Mutating a minibinder against a Psychromonas THAP4-like protein

The target was the THAP4-like heme-binding beta-barrel domain-containing protein from Psychromonas.

Target sequence: MKAIDETNYGPLSDLIGTWEGNRGEDIAPEPSGTEVNSYYETIEFKGLGETENAESQLLSVIVYSQEVRRNSSGKLIHHETGYWLWEQGSDTVMHSLTIPRGMCVLAAGGFEKTASSATLNVEASIDEQDWQIIQSPFMVKKAKLSAYSQQVNISKDQLSYTQTMLLDIYGKSFEHTDKNVLTRTD

Starting binder sequence: GSMSLEEFQDRAEALMKKGDEQGGATPEDIQAMKDLLAQFKPKDDEMELWLILRDAFQQIIAEAEAELAQ

Predicted complex (target, then binder):
């Protein structure tokens, strides 16, 4: 069923729908031999209309869920859910997410929008006052996330993203990047 | 074998600490890091965290190789 949603989603509008593709990049060959792992990714975005905070802030709201599954087994490797938010009339977008490994992020940033495309950029850091990362003691001990950023590029038929994490692992700081290109399936 | 992800991480940290304490990894240390990386096999439910840990360790090995080549 398709209903006309009259909400002004601004820079977020082209997100709405279902997107699929192979996840990011294949795993590089290991030193002892070659093992190629491939993953399938599905992201679903749904427009939820508007939320009004204290009659002062009007937010356009999109909820999403992301699943990544290993092609060989069908097993769920990654699950994520959260929101994309646009404060109507502003140059600001917000992105909140929860991952069932014991972490939550509230990130924010800006966007560039043309008639046919949008680019979203958001970030959060444990060192920021507002845009923050909360994580369980286990994650702090094993792979502490200290900074998060994501760039999303959207057109009608293509969604691509680059997500970069700054992690404290092995007593040092590392940058880890995930990326993919997805196509609209609805 | 049956090395746990925690054991892998502990061994990786020990190799890095050795290199730091001696002012840089030797060729033998770099080979030990590569051998450790090749030895570990993640279970399916460890895969997401493993990919992150492997990427970080591969960066460490590459940096050590680059420093040795100077």
């Amino acid at each position: 069923m398709k209903a006309i949603d009259e909400t002004n989603y601004g820079p977020l509008s082209d997100l709405i729908g279902t997107w699929e593709g192979n996840r990011g990049e294949d795993i590089a060959p290991e030193p002892s031999g070659t093992e190629v792992n491939s993953y399938y990714e599905t992201i679903e975005f749904k427009g939820l209309g508007e939320t009004e905070n204290a009659e002062s802030q009007l937010l356009s709201v999109i909820v999403y869920s992301q699943e990544v599954r290993r092609n060989s087994s069908g097993k769920l490797i990654h699950h994520e859910t959260g929101y994309w938010l646009w404060e109507q009339g502003s140059d600001t977008v917000m992105h909140s997410l929860t991952i069932p490994r014991g972490m939550c992020v509230l990130a924010a940033g800006g966007f560039e929008k043309t008639a046919s495309s949008a680019t979203l950029n958001v970030e959060a850091s444990i060192d920021e006052q507002d845009w923050q990362i909360i994580q369980s003691p286990f994650m702090v001990k094993k792979a502490k996330l200290s900074a998060y950023s994501q760039q999303v590029n959207i057109s009608k038929d293509q969604l691509s993203y680059t997500q970069t994490m700054l992690l404290d692992i092995y007593g040092k700081s590392f940058e880890h990047t995930d990326k993919n290109v997805l196509t609209r399936t609805d | 074998g049956s090395m746990s992800l925690e054991e892998f991480q502990d061994r990786a940290e020990a190799l890095m600490k050795k290199g730091d304490e001696q002012g840089g990894a030797t060729p033998e240390d770099i080979q030990a890091m590569k051998d450790l990386l090749a030895q570990f096999k993640p279970k399916d439910d460890e895969m997401e965290l493993w990919l992150i840990l492997r990427d970080a360790f591969q960066q460490i090995i590459a940096e050590a190789e680059a420093e040795l080549a100077q």

All structures and binding outcomes here are computed predictions, and none was measured in an assay.

1. L51M changed a leucine in binder helix 3 that only grazed target Y39 and H176. Predicted binding was about the same, and the starting design remained the parent. The methionine reached target D26, but binder D55 lost its hydrogen bond to target H176, perhaps cancelling any gain.

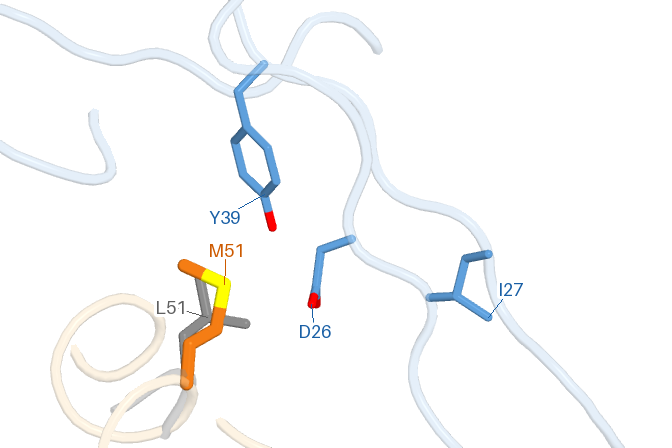
L51M near target D26, I27 and Y39, with the old side chain gray, the new one orange and target residues blue. Throughout, dashed lines are the polar contacts of just the one model drawn; the text counts only contacts that most of the models share.

2. M47E+D55H+Q59N altered helix 3, where M47 lay against target Y39 and I77, D55 hydrogen-bonded to target H176, and Q59 met target F174 and the E175 backbone. The mutant left predicted binding essentially unchanged and was dropped. E47 added a hydrogen bond to target Y39 and a salt bridge to target R70, possibly offsetting the contacts lost at positions 55 and 59.

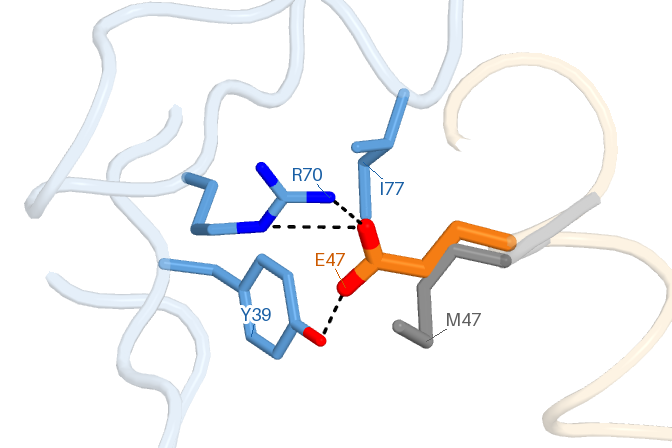
M47E beside target Y39, R70 and I77.

3. Q9M+I60L replaced a helix 1 glutamine that touched target K142 and Y170, hydrogen-bonding to the K142 backbone, and a helix 3 isoleucine resting on Y170. Predicted binding was stronger, and this mutant became the parent. M9 touched K142 without the hydrogen bond, L60 added target K172, and binder I52 reached target M165. Better nonpolar packing may explain the gain, though neither mutation was tested alone.

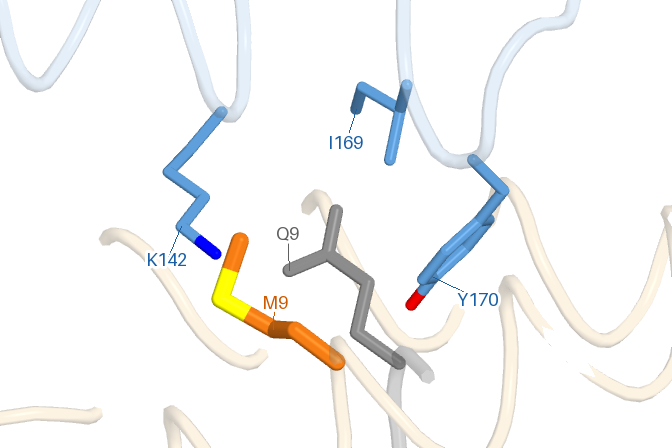
Q9M with target K142, I169 and Y170.

4. M9E+D55V changed the methionine against target K142 and the aspartate that touched target F174 and hydrogen-bonded to H176. Predicted binding was far weaker. E9 hydrogen-bonded to target Y170 but formed no salt bridge with K142, and V55 made no lasting contact. Charge in a partly nonpolar site, the loss at H176, or both could be responsible.

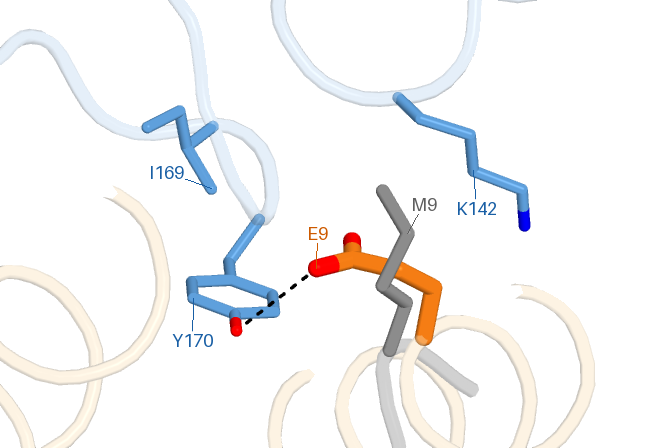
M9E with target K142, I169 and Y170.

5. R54A removed a helix 3 arginine that formed a salt bridge with target D26. With predicted binding little changed, the parent stayed. The alanine touched target P29 instead, suggesting that the salt bridge was dispensable.

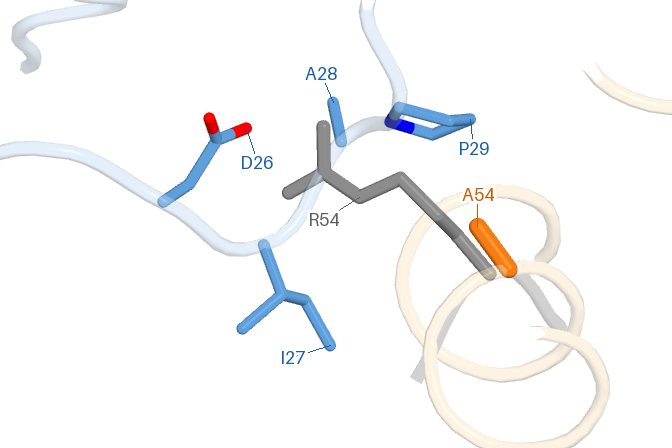
R54A near target D26, I27, A28 and P29.

6. F8Y+D44I changed a helix 1 phenylalanine against target Y170 and a helix 3 aspartate that paired with target R70 and touched K75. Predicted binding matched the parent's closely, and neither mutation was kept. Y8 hydrogen-bonded to Y170, which may have compensated for I44 losing hold of the target.

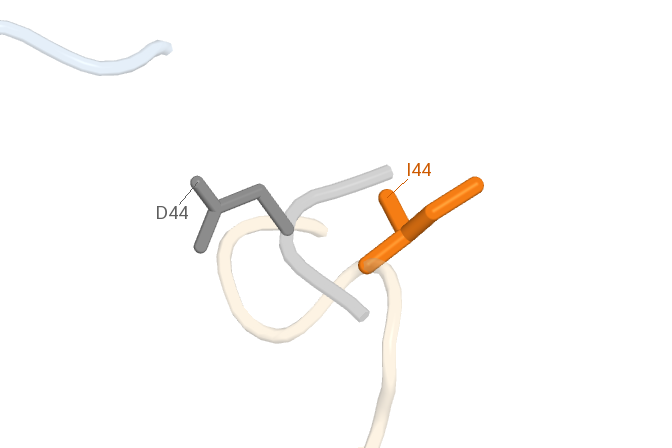
D44I, with the old binder laid onto the new pose and no target residue close enough to draw.

7. L53A shortened a helix 3 leucine that pressed against target I169 and Y170 and made a backbone hydrogen bond to Y170. The result was stronger predicted binding and a new parent. A53 kept only the hydrogen bond, while binder M9 gained contact with both target residues. The smaller side chain probably let them settle differently between helices 1 and 3.

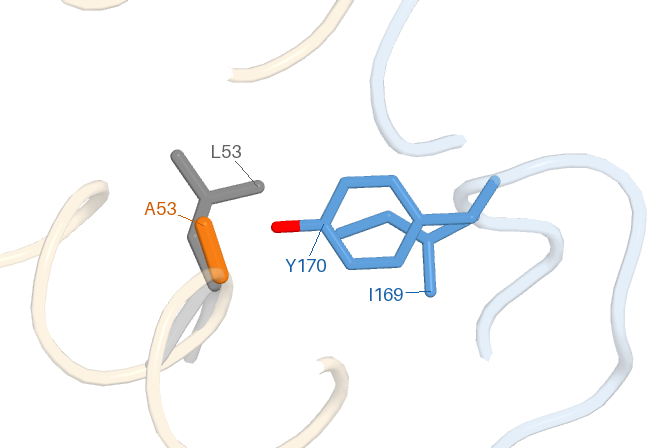
L53A beside target I169 and Y170.

8. E13A+M16F+D55N changed helix 1 residues touching target Y170 and K172, respectively, and an aspartate now only brushing target F174 and H176. Predicted binding weakened sharply. A13 still met Y170, but F16 had no stable partner, N55 stayed marginal, and Y170 lost its contact with binder A12 and its hydrogen bond to binder A53. Disturbed seating of that tyrosine is a plausible cause, though no single mutation can be blamed.

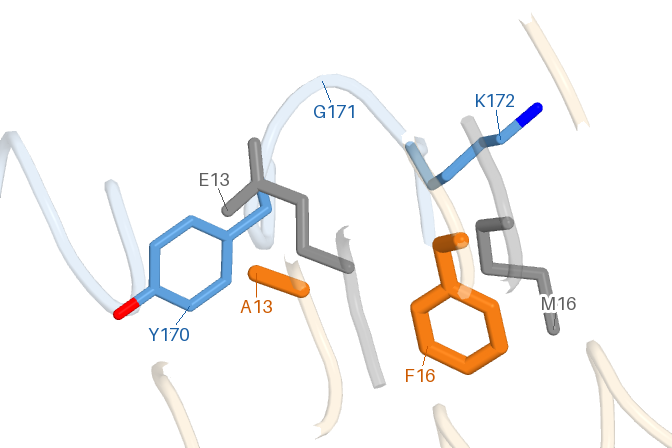
E13A+M16F with target Y170, G171 and K172.

9. F57Y added a hydroxyl to a helix 3 ring lying against target Y170. It made no real difference to predicted binding and was not retained. Y57 kept the contact, so the ring probably mattered more than the hydroxyl.

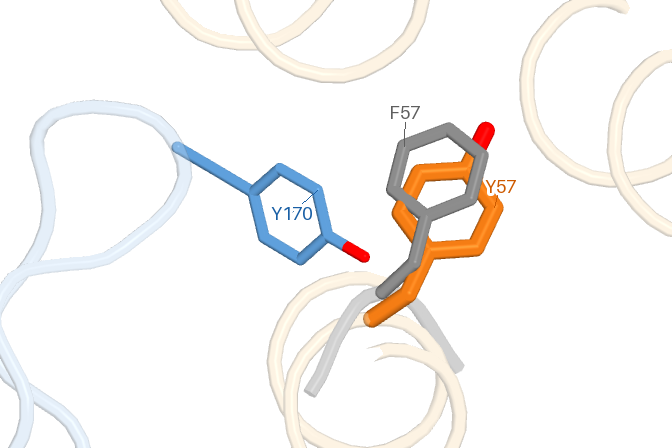
F57Y beside target Y170.

10. I52L reshaped a helix 3 side chain touching target H176. Predicted binding held level, and the parent was unchanged. L52 touched target M165 and L167 as well as H176, and binder L49 reached target M139. The contacts do not explain why this brought no gain.

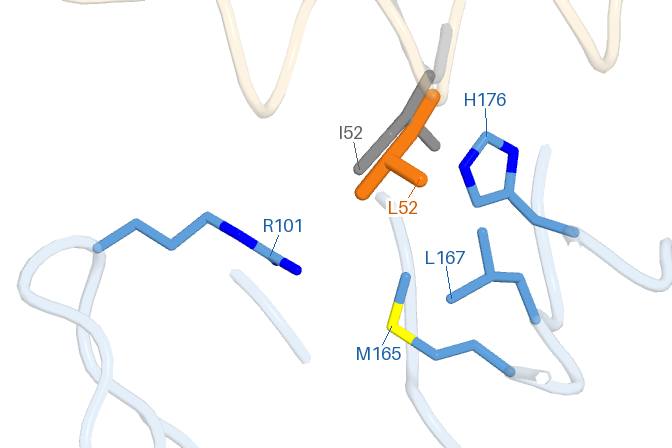
I52L among target R101, M165, L167 and H176.

11. M16S+E48D+L51F replaced the methionine against target K172, a helix 3 glutamate bonded to target H78 and R101, and the leucine skimming target D26 and Y39. Predicted binding grew stronger, and all three were carried forward. S16 hydrogen-bonded to the target Y170 backbone, D48 kept the glutamate's hydrogen bond and salt bridge, and F51 lay against target Y39 and I77. The new hydrogen bond and fuller aromatic packing may both have helped, but their effects were not separated.

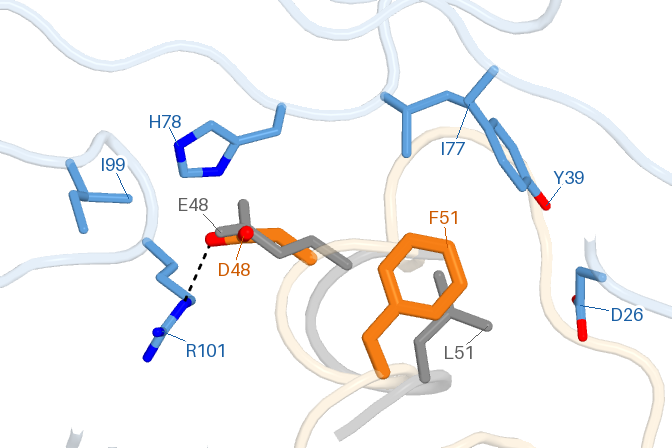
E48D+L51F with target D26, Y39, I77, H78, I99 and R101.

12. A12E+M47E+L60F changed a helix 1 alanine against target Y170, the methionine on target I77, and the leucine on target K172 and F174. Predicted binding was much weaker than the parent's. E12 still touched Y170, E47 paired with target R70, and F60 met target I169, Y170 and K172, while binder I52 lost target M165 and L167. Since M47E had been tolerated in mutant 2, crowding around Y170 seems the likelier cause.

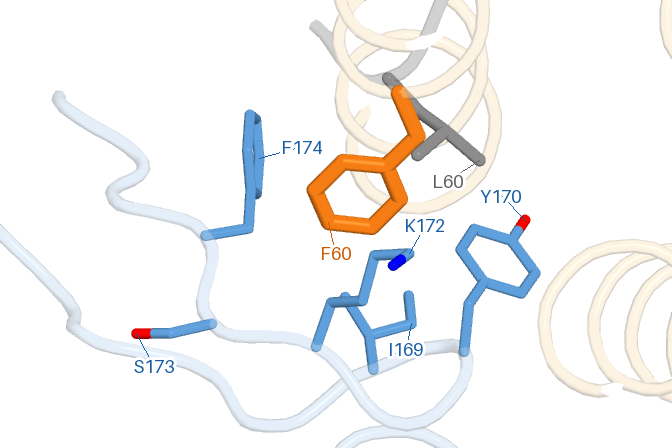
L60F with target I169, Y170, K172, S173 and F174.

13. F8Y+M9Y+D48Y replaced a ring now at the edge of target Y170, the methionine on target K142, I169 and Y170, and the aspartate bonded to target H78 and R101. This mutant had weaker predicted binding. Y8 hydrogen-bonded to Y170, Y9 traded Y170 for target F138, and Y48 reached target I99 but gave up the hydrogen bond and salt bridge. Losing the acid may have cost more than the rings returned.

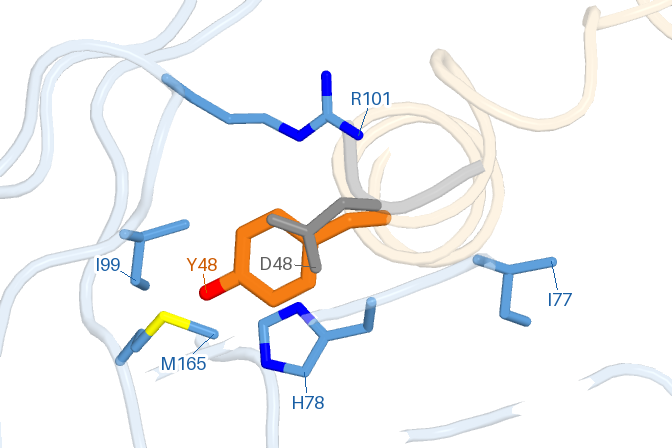
D48Y among target I77, H78, I99, R101 and M165.

14. K41L changed a binder loop lysine in glancing contact with target E30. Predicted binding hardly moved, so the lysine stayed. L41 found no steady partner, and binder D44 lost its salt bridge to target R70, again suggesting that this pair contributed little.

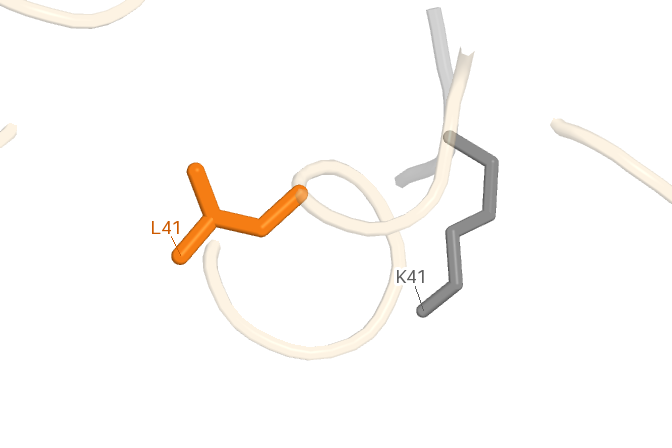
K41L, with the old binder overlaid on the new pose and no target residue near enough to show.

15. A53S added a hydroxyl to the alanine whose backbone hydrogen-bonded to target Y170. Predicted binding became weaker. S53 kept that bond, but binder L49, F51 and Q59 lost interactions with target M139, I77 and E175, respectively. Taken with L53A, this suggests a site suited to a side chain both small and nonpolar.

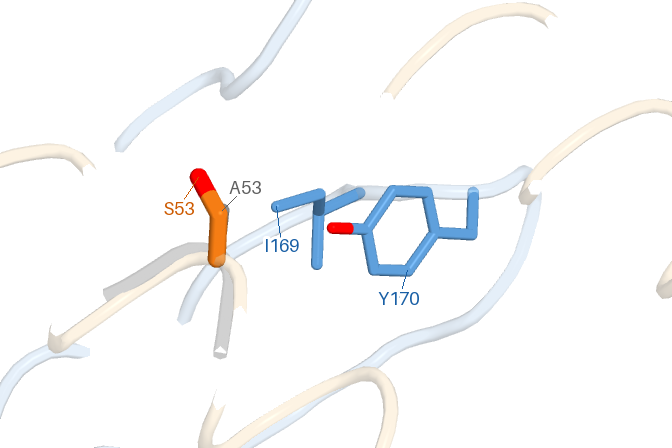
A53S beside target I169 and Y170.

16. A12L+M47D+R54N changed residues that met target Y170, I77 and D26, respectively. Far weaker predicted binding followed. L12 stayed on Y170, D47 added a salt bridge to target R101, and N54 lost contact. Because R54A had been tolerated, bulk at position 12 or charge at 47 is the more plausible cause.

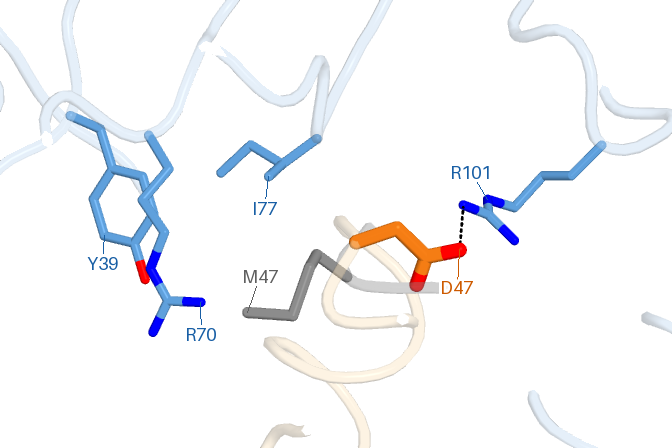
M47D with target Y39, R70, I77 and R101.

17. E6V+M47W+A56M replaced a helix 1 glutamate that paired with target K142 and touched F138, the methionine on target I77, and a helix 3 alanine against target I169, Y170 and F174. Predicted binding came out weaker. V6 kept only F138, W47 stayed on I77, and M56 extended to target E175 and H176. The lost salt bridge or the added bulk could account for this.

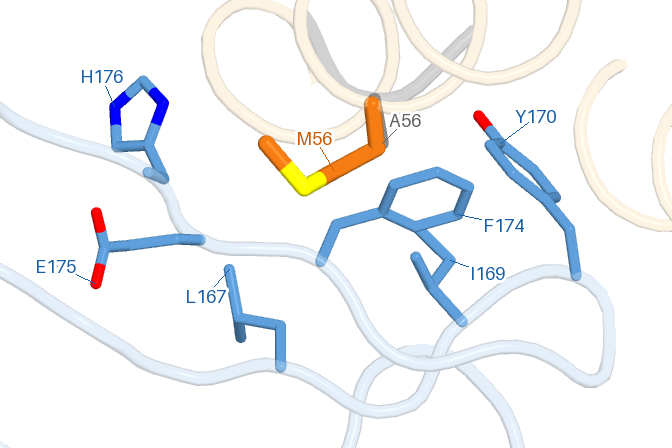
A56M with target L167, I169, Y170, F174, E175 and H176.

The best design was mutant 11, carrying Q9M+M16S+E48D+L51F+L53A+I60L. Its predicted binding was far stronger than the starting design's, and its interface was modelled with confidence.

Final binder sequence: GSMSLEEFMDRAEALSKKGDEQGGATPEDIQAMKDLLAQFKPKDDEMDLWFIARDAFQQLIAEAEAELAQ

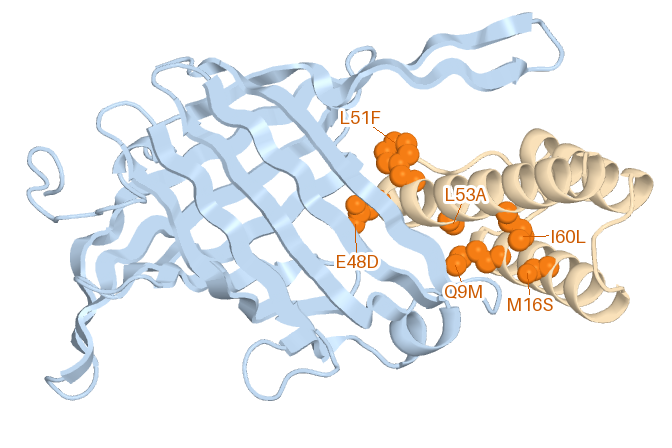
The final complex, with the target pale blue, the binder pale orange and side chains that differ from the start as orange spheres.

The predictions favored a close, mostly nonpolar fit around target I169 and Y170, built from binder M9, A12, A53, A56 and an aromatic ring at 57. In the best design, binder S16 hydrogen-bonded to the Y170 backbone and L60 covered target K172 and F174. The clearest evidence was at position 53, where alanine outperformed both leucine and serine. Along helix 3, the favored design had an acid at 48 for target H78 and R101, phenylalanine at 51 for target Y39 and I77, and a branched nonpolar residue at 52 for target M165, L167 and H176.

The predictions disfavored mutants that enlarged binder A12 or A56, put a charge or a ring at 9, put a ring at 16, or removed the acid at 6 or 48, although each of these came with other mutations. The salt bridges from binder D44 and R54 appeared expendable, and extra contacts alone did not ensure stronger predicted binding.